Engineer: The target is the protein CutA from Aphidini, and the binder is an 87-residue minibinder.

Target sequence: MYKCGIHSIVHVTAPSIEFAKSLARGIITKDLAACVNLIPNVTSIYKWKGEVTEDSEILMIIKTRTSRIEDLTNYVKSAHPYEVCEVISTKIENGNIPYLKWISECVPETSEDLVIDANKTDLSETKK

Starting binder: GLASSLALSKQKAKNLVDLAPADSVVAFKAHMDQAKKDYKREVRLARKRGSGGAAKKEIKQDKKELKEYMKEMRAMLKAFEEKVKQQ

The predicted pose of the binder on its target:
């Protein structure tokens, strides 16, 4: 039975396909996500300083562990040429279980989580 | 303003050189391209505020700052590209 919300989809918009590919390679190499899809030819229409603005961008769709989103967000922000870049997420409710398990295989739990679990095991001492 | 966004861009570029040298060339170029877009946007906004001397002075200052930014970024990129070749 799949536990809702342990994986997430993250959206990032990028100014060019070359930058999006470079950022995607970094994300994968650092084990911050299992997969990044790049969708070209996205038209973004929004207000900026009172003016309607239109940009041509790349949409990056990133599949990862929910627990790694903060690390992923910080990595994207550190490299992204926008002053305020789009990094937003939503939890995955359900799906093809083998694929979801594959995400977990690609994106390990943090070393902090592993240490906490080991400490709980070591603390199974005399309660009686 | 433009000055603060260019300063942040330079800081990010310095950090990229230290963290991920093999992939940073693309990120440098992306930062320089974005700075040019930001400058063009600031010129458009300044002109909408008026065509007087204050707007012209603002545009001249922004152009000077962009020129200095591009010079520094090209220097960092050149030094970085030489470092990557030696790997």
């Amino acid at each position: 039975m799949y536990k809702c919300g342990i994986h997430s989809i993250v959206h990032v918009t990028a100014p060019s396909i070359e930058f999006a590919k470079s950022l995607a390679r970094g994300i994968i190499t650092k084990d911050l996500a299992a997969c990044v899809n790049l969708i070209p030819n996205v038209t973004s229409i929004y207000k900026w300083k009172g003016e309607v603005t239109e940009d041509s961008e790349i949409l990056m769709i990133i599949k990862t562990r929910t627990s790694r989103i903060e690390d992923l967000t910080n990595y994207v922000k550190s490299a992204h040429p926008y002053e305020v870049c789009e990094v937003i997420s939503t939890k995955i409710e359900n799906g093809n279980i083998p694929y979801l398990k594959w995400i977990s295989e690609c994106v390990p739990e943090t070393s902090e989580d592993l240490v906490i679990d080991a400490n709980k095991t070591d603390l199974s001492e005399t309660k009686k | 303003g433009l000055a603060s966004s260019l300063a942040l861009s330079k800081q990010k570029a310095k950090n990229l050189v230290d963290l991920a040298p093999a992939d940073s060339v693309v990120a440098f170029k992306a930062h320089m391209d974005q700075a040019k877009k930001d400058y063009k946007r600031e010129v458009r906004l300044a002109r909408k505020r008026g065509s007087g001397g204050a707007a012209k002075k603002e545009i001249k200052q922004d152009k000077k700052e962009l020129k200095e930014y591009m010079k520094e970024m090209r220097a960092m990129l050149k030094a970085f590209e030489e470092k990557v070749k030696q790997q």

What is the site like?

Analyst: It spans two target helices, one bearing F19 and S22 and the other ending around A79, the loop from H80 to E83, and a patch around W48, K49 and E51. Everything said here about binding, structures and outcomes alike, comes from computational prediction rather than measurement.

Engineer: Each swap is made in the binder and compared with the best design so far, the parent sequence. What about V26S? That valine, on helix 2, rests against target E18 and S22.

Analyst: It is expected to make little difference, so the parent sequence stays. Serine only grazes target E18, F19 and S22, which suggests that the valine's packing contributes little.

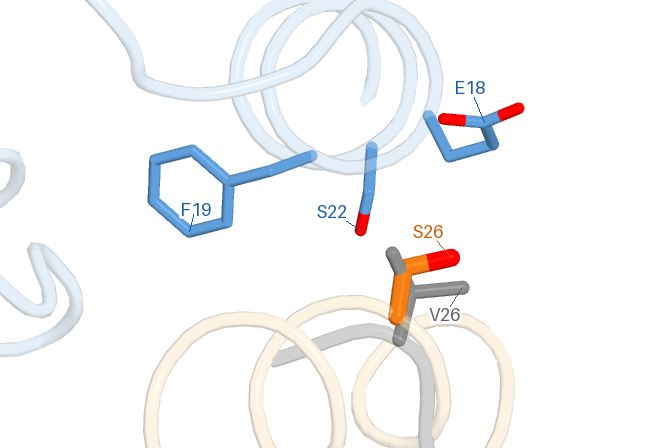
V26S beside target E18, F19 and S22, with the old side chain gray, the new one orange and target residues blue. These views use one predicted model apiece and draw its polar contacts as dashes; some don't hold up in repeat predictions, and the text doesn't count them.

Engineer: On helix 1, S5 just brushes target E83. How does S5L fare?

Analyst: This swap is expected to hurt. The design has no reliable bound arrangement, so contacts cannot explain why, though leucine may be too bulky here.

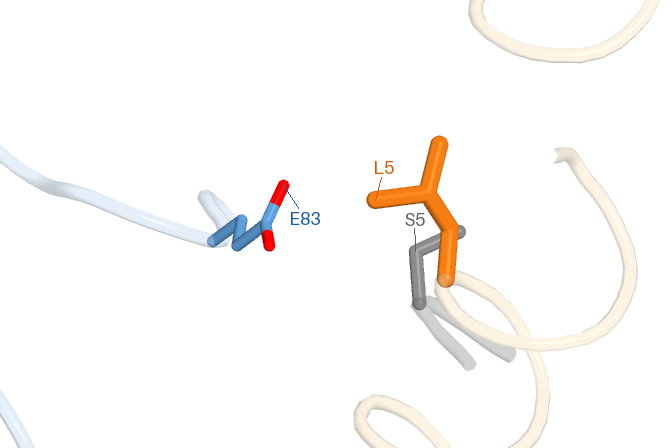
S5L beside target E83.

Engineer: Binder K12 hydrogen-bonds to the backbone of target K77, H80 and Y82. What does K12H do?

Analyst: Histidine is expected to hurt, and the binder cannot be placed with confidence. Lysine's long, positively charged side chain probably suits the backbone carbonyls exposed where the target helix ends, which a shorter, mostly neutral ring would struggle to reach.

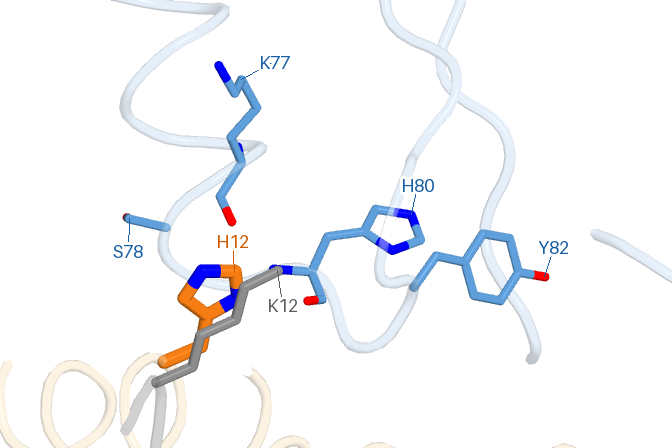
K12H with target K77, S78, H80 and Y82.

Engineer: Back at S5, with its faint touch on target E83, what about S5A?

Analyst: That is expected to help, and the design becomes the parent sequence. Alanine also only skims E83, so the contacts offer no explanation. Its strong preference for helices may steady helix 1.

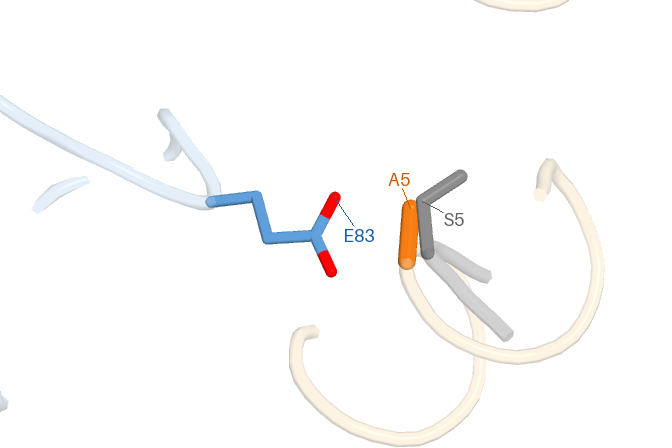
S5A beside target E83.

Engineer: A27, on helix 2, lies against target F19. What comes of A27M?

Analyst: It is expected to help greatly and is carried forward. Methionine keeps target F19 and adds S22, L23 and A79, apparently filling a largely nonpolar space between the two target helices. Elsewhere, binder S4 gains a hydrogen bond to target E83, and binder L19 settles against target S78 and A79.

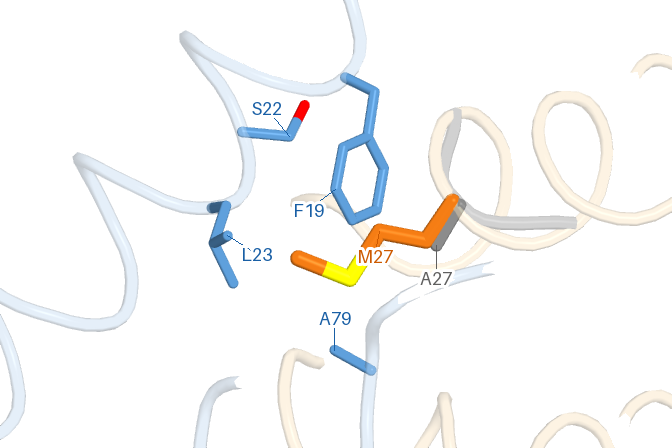
A27M with target F19, S22, L23 and A79.

Engineer: Farther along helix 2, L45 leans on target K49. And L45E?

Analyst: The swap is expected to hurt. Glutamate still lies against K49 but forms no salt bridge, and leucine may better suit the lysine's hydrocarbon stem. The bond from binder S4 to target E83 disappears, as does binder L19's packing with target S78 and A79.

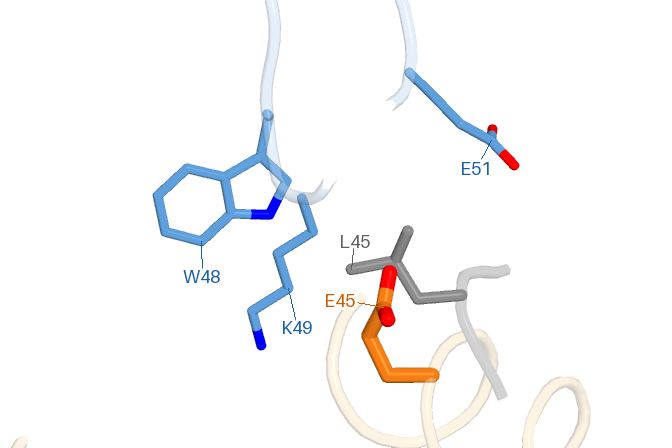
L45E with target W48, K49 and E51.

Engineer: H31, on helix 2, hydrogen-bonds to the backbone of target A79 and touches P81. How does H31I compare?

Analyst: It is expected to hurt badly. Isoleucine keeps the P81 contact, but its side chain cannot hydrogen-bond. Binder K12 also loses target K77 and S78, and binder S4 loses its bond to E83, so the histidine may help position both binder helices.

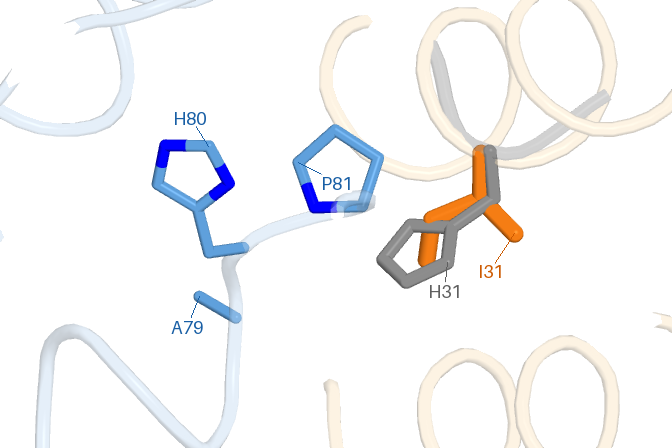
H31I with target A79, H80 and P81.

Engineer: Binder M27 contacts target F19, S22, L23 and A79. What happens with M27I?

Analyst: Isoleucine is expected to hurt a great deal. It reaches only target F19 and S22. Binder L16 and L19 both lose target A79, and binder D23 loses a hydrogen bond to target S22. Being nonpolar seems insufficient without methionine's length and flexibility.

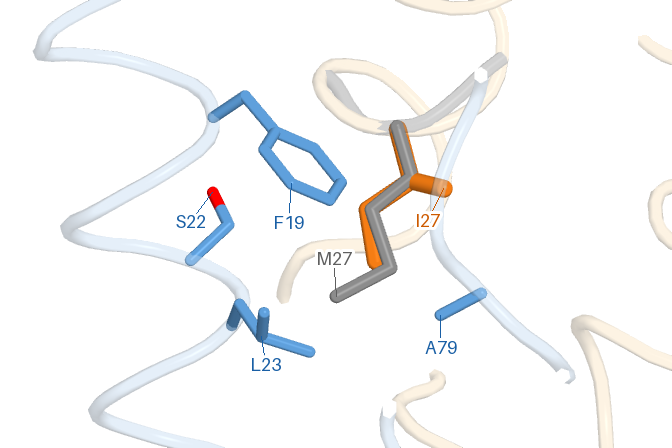
M27I with target F19, S22, L23 and A79.

Engineer: L8, on helix 1, sits against target E83. What about L8H?

Analyst: That change is expected to hurt, even though histidine keeps the packing and adds a hydrogen bond to E83. The new bond may not repay the cost of taking polar groups away from water, and histidine favors helices less than leucine does.

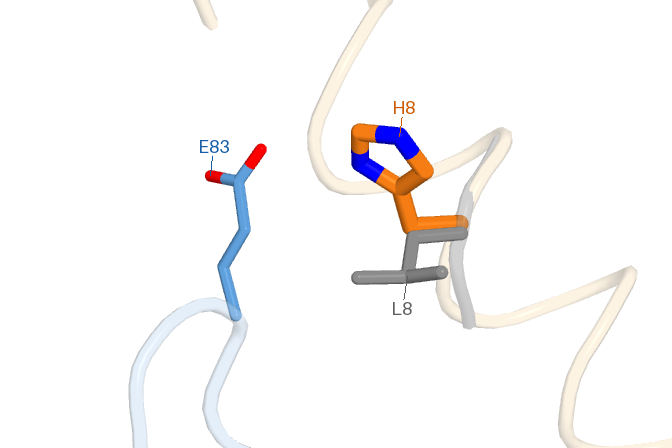
L8H beside target E83.

Engineer: Binder K12 now touches target S78 as well as bonding to the backbone of K77, H80 and Y82. How does K12V do?

Analyst: Valine is expected to hurt severely. It touches target A79 and makes none of those bonds, which is the likely cause. Binder A30 gains contact with target P81, but binder L19 comes away from target Y75, S78 and A79.

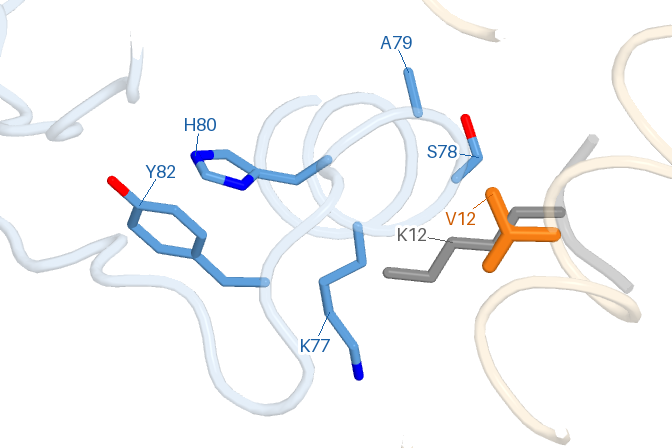
K12V with target K77, S78, A79, H80 and Y82.

Engineer: In the parent sequence, A5 rests on target E83. What does A5L give?

Analyst: It is expected to hurt. Leucine also meets E83, but binder S4 loses its hydrogen bond to that residue, perhaps because the larger neighbor crowds the glutamate.

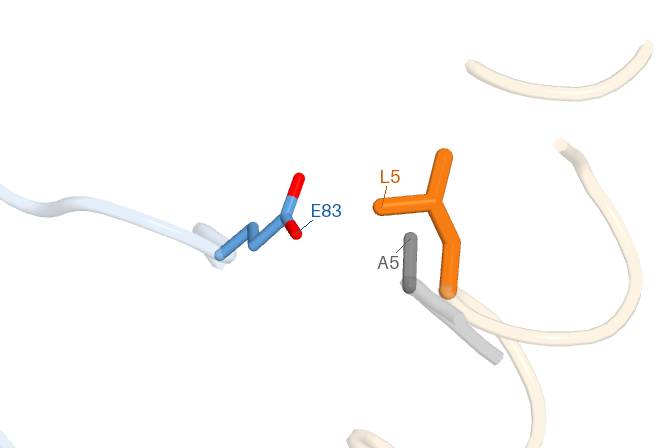
A5L beside target E83.

Engineer: Binder L19, in the loop between helices 1 and 2, touches target Y75, S78 and A79. What about L19F?

Analyst: Phenylalanine is expected to help, and it joins the parent sequence. The ring contacts target L23, G26, Y75 and A79, bridging both target helices and probably using the room left by glycine's lack of a side chain. Binder N15 gains a hydrogen bond to the backbone of target S78, while binder M27 gives up target A79.

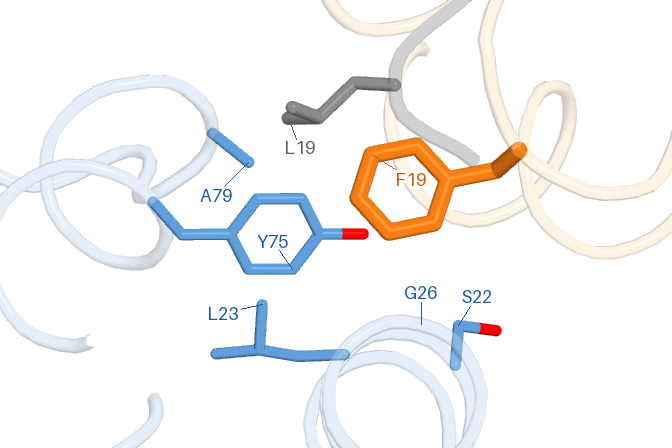
L19F, with the old binder laid onto the new pose, near target S22, L23, G26, Y75 and A79.

Engineer: S4, early in helix 1, hydrogen-bonds to target E83. How does S4N turn out?

Analyst: It is expected to be about neutral, and serine stays. Asparagine hardly reaches E83, so this hydrogen bond seems dispensable, and its loss alone is unlikely to explain the earlier setbacks.

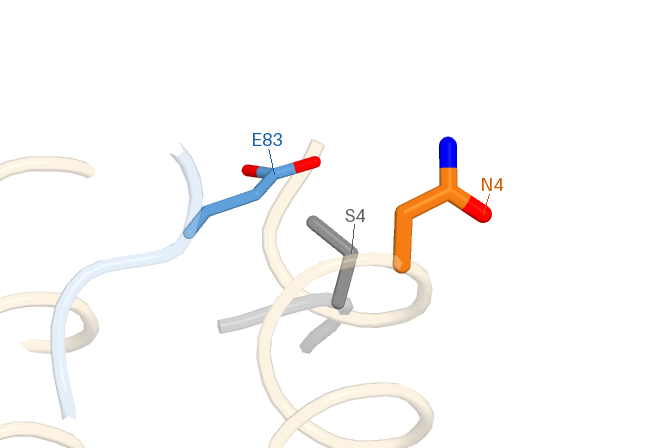
S4N beside target E83.

Engineer: Binder F19 lies against target L23, G26, Y75 and A79. What follows from F19V?

Analyst: This swap is expected to hurt. Valine holds no lasting contact with the target, presumably because it is too short. Binder M27 regains target A79, but binder N15 loses its bond to target S78.

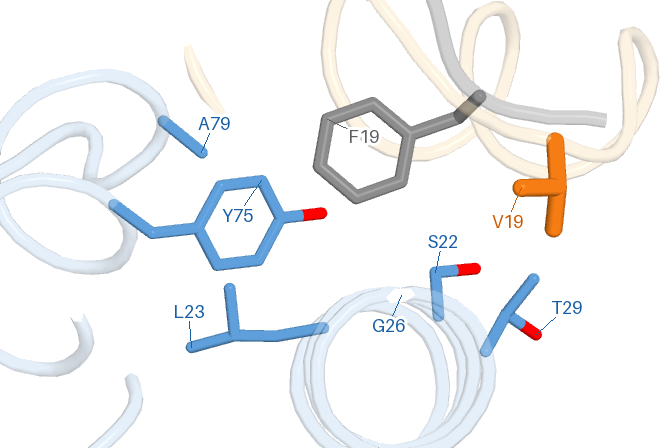
Binder F19V with target S22, L23, G26, T29, Y75 and A79.

Engineer: What about K12Q, replacing the lysine that touches target S78 and bonds to the backbone of K77, H80 and Y82?

Analyst: Glutamine is expected to hurt greatly, and no dependable pose emerges. It can donate hydrogen bonds, so together with histidine and valine it suggests that lysine's charge and reach are what matter.

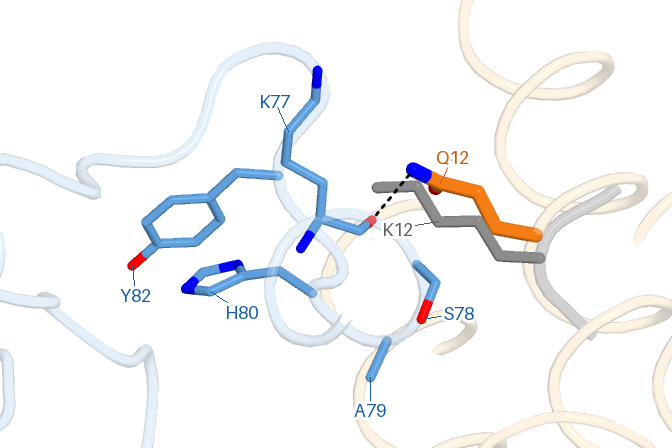
K12Q with target K77, S78, A79, H80 and Y82.

Engineer: And F19A, at the binder ring that covers target L23, G26, Y75 and A79?

Analyst: It is expected to hurt badly. Alanine makes no consistent target contact. Binder N15 and D23 lose their hydrogen bonds to target S78 and S22, respectively, and binder L16 leaves target A79. A large side chain here appears to keep its neighbors seated.

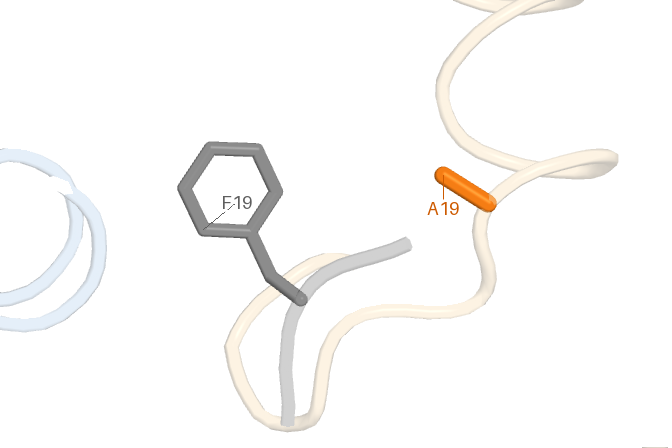
Binder F19A, with the old binder laid onto the new pose and no target residue close enough to draw.

Engineer: Q34, on helix 2, lies along target P81 and Y82. How does Q34L fare?

Analyst: Leucine is expected to hurt. It touches the same two residues, so the contacts leave this unexplained. A polar tip may be more comfortable if the position is partly exposed to water.

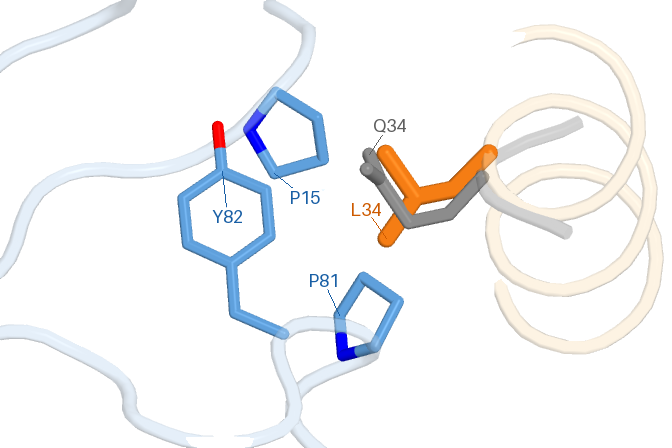
Q34L with target P15, P81 and Y82.

Engineer: Binder A5 still rests on target E83. What does A5L do now that the parent sequence carries L19F?

Analyst: Again it is expected to hurt. Leucine contacts E83 and binder S4 loses its bond there, as before. Position 5 seems to prefer a small residue in each background.

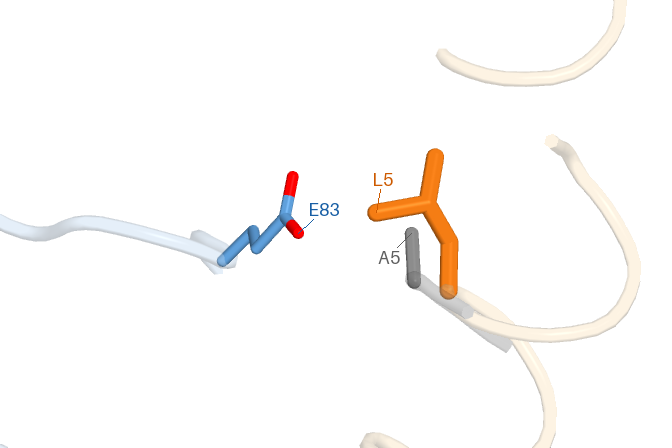
A5L beside target E83.

Engineer: Binder M27 now touches target F19, S22 and L23. What about M27R?

Analyst: Arginine is expected to hurt severely, leaving no trustworthy placement of the binder. It is long and flexible like methionine, but would probably bury a charge among nonpolar target residues.

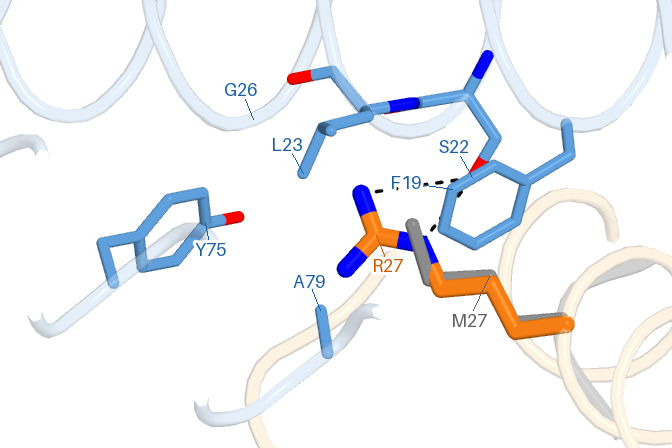
M27R with target F19, S22, L23, G26, Y75 and A79.

Engineer: Which design comes out best overall?

Analyst: The one carrying S5A, A27M and L19F. It is predicted to be far better than the start, with a confidently modelled interface.

Its sequence: GLASALALSKQKAKNLVDFAPADSVVMFKAHMDQAKKDYKREVRLARKRGSGGAAKKEIKQDKKELKEYMKEMRAMLKAFEEKVKQQ

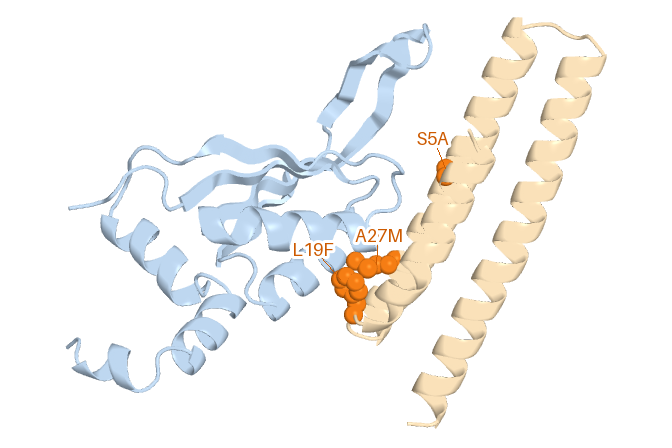
The whole final complex, with the target pale blue, the binder pale orange and side chains that differ from the start as orange spheres.

Engineer: So what does this target want from a binder?

Analyst: The predictions favor large nonpolar side chains between the two target helices: a flexible methionine at binder position 27, against target F19 and L23, and an aromatic ring at binder position 19, over target G26 and Y75. They also favor hydrogen bonds from binder K12 and H31 to the target backbone between K77 and Y82.

Around that core, they prefer a small alanine at binder position 5, leucines at 8 and 45, and glutamine at 34, while positions 4 and 26 each tolerate the polar swap tried. Binder D23, E42 and R44 form modelled salt bridges with target R25, K49 and E51, respectively, though no swap tests their worth.

The predictions argue against shortening binder residues 19 or 27, putting a charge at 27 or 45, adding bulk at 5, or giving up the bonds that K12 and H31 make to the target backbone.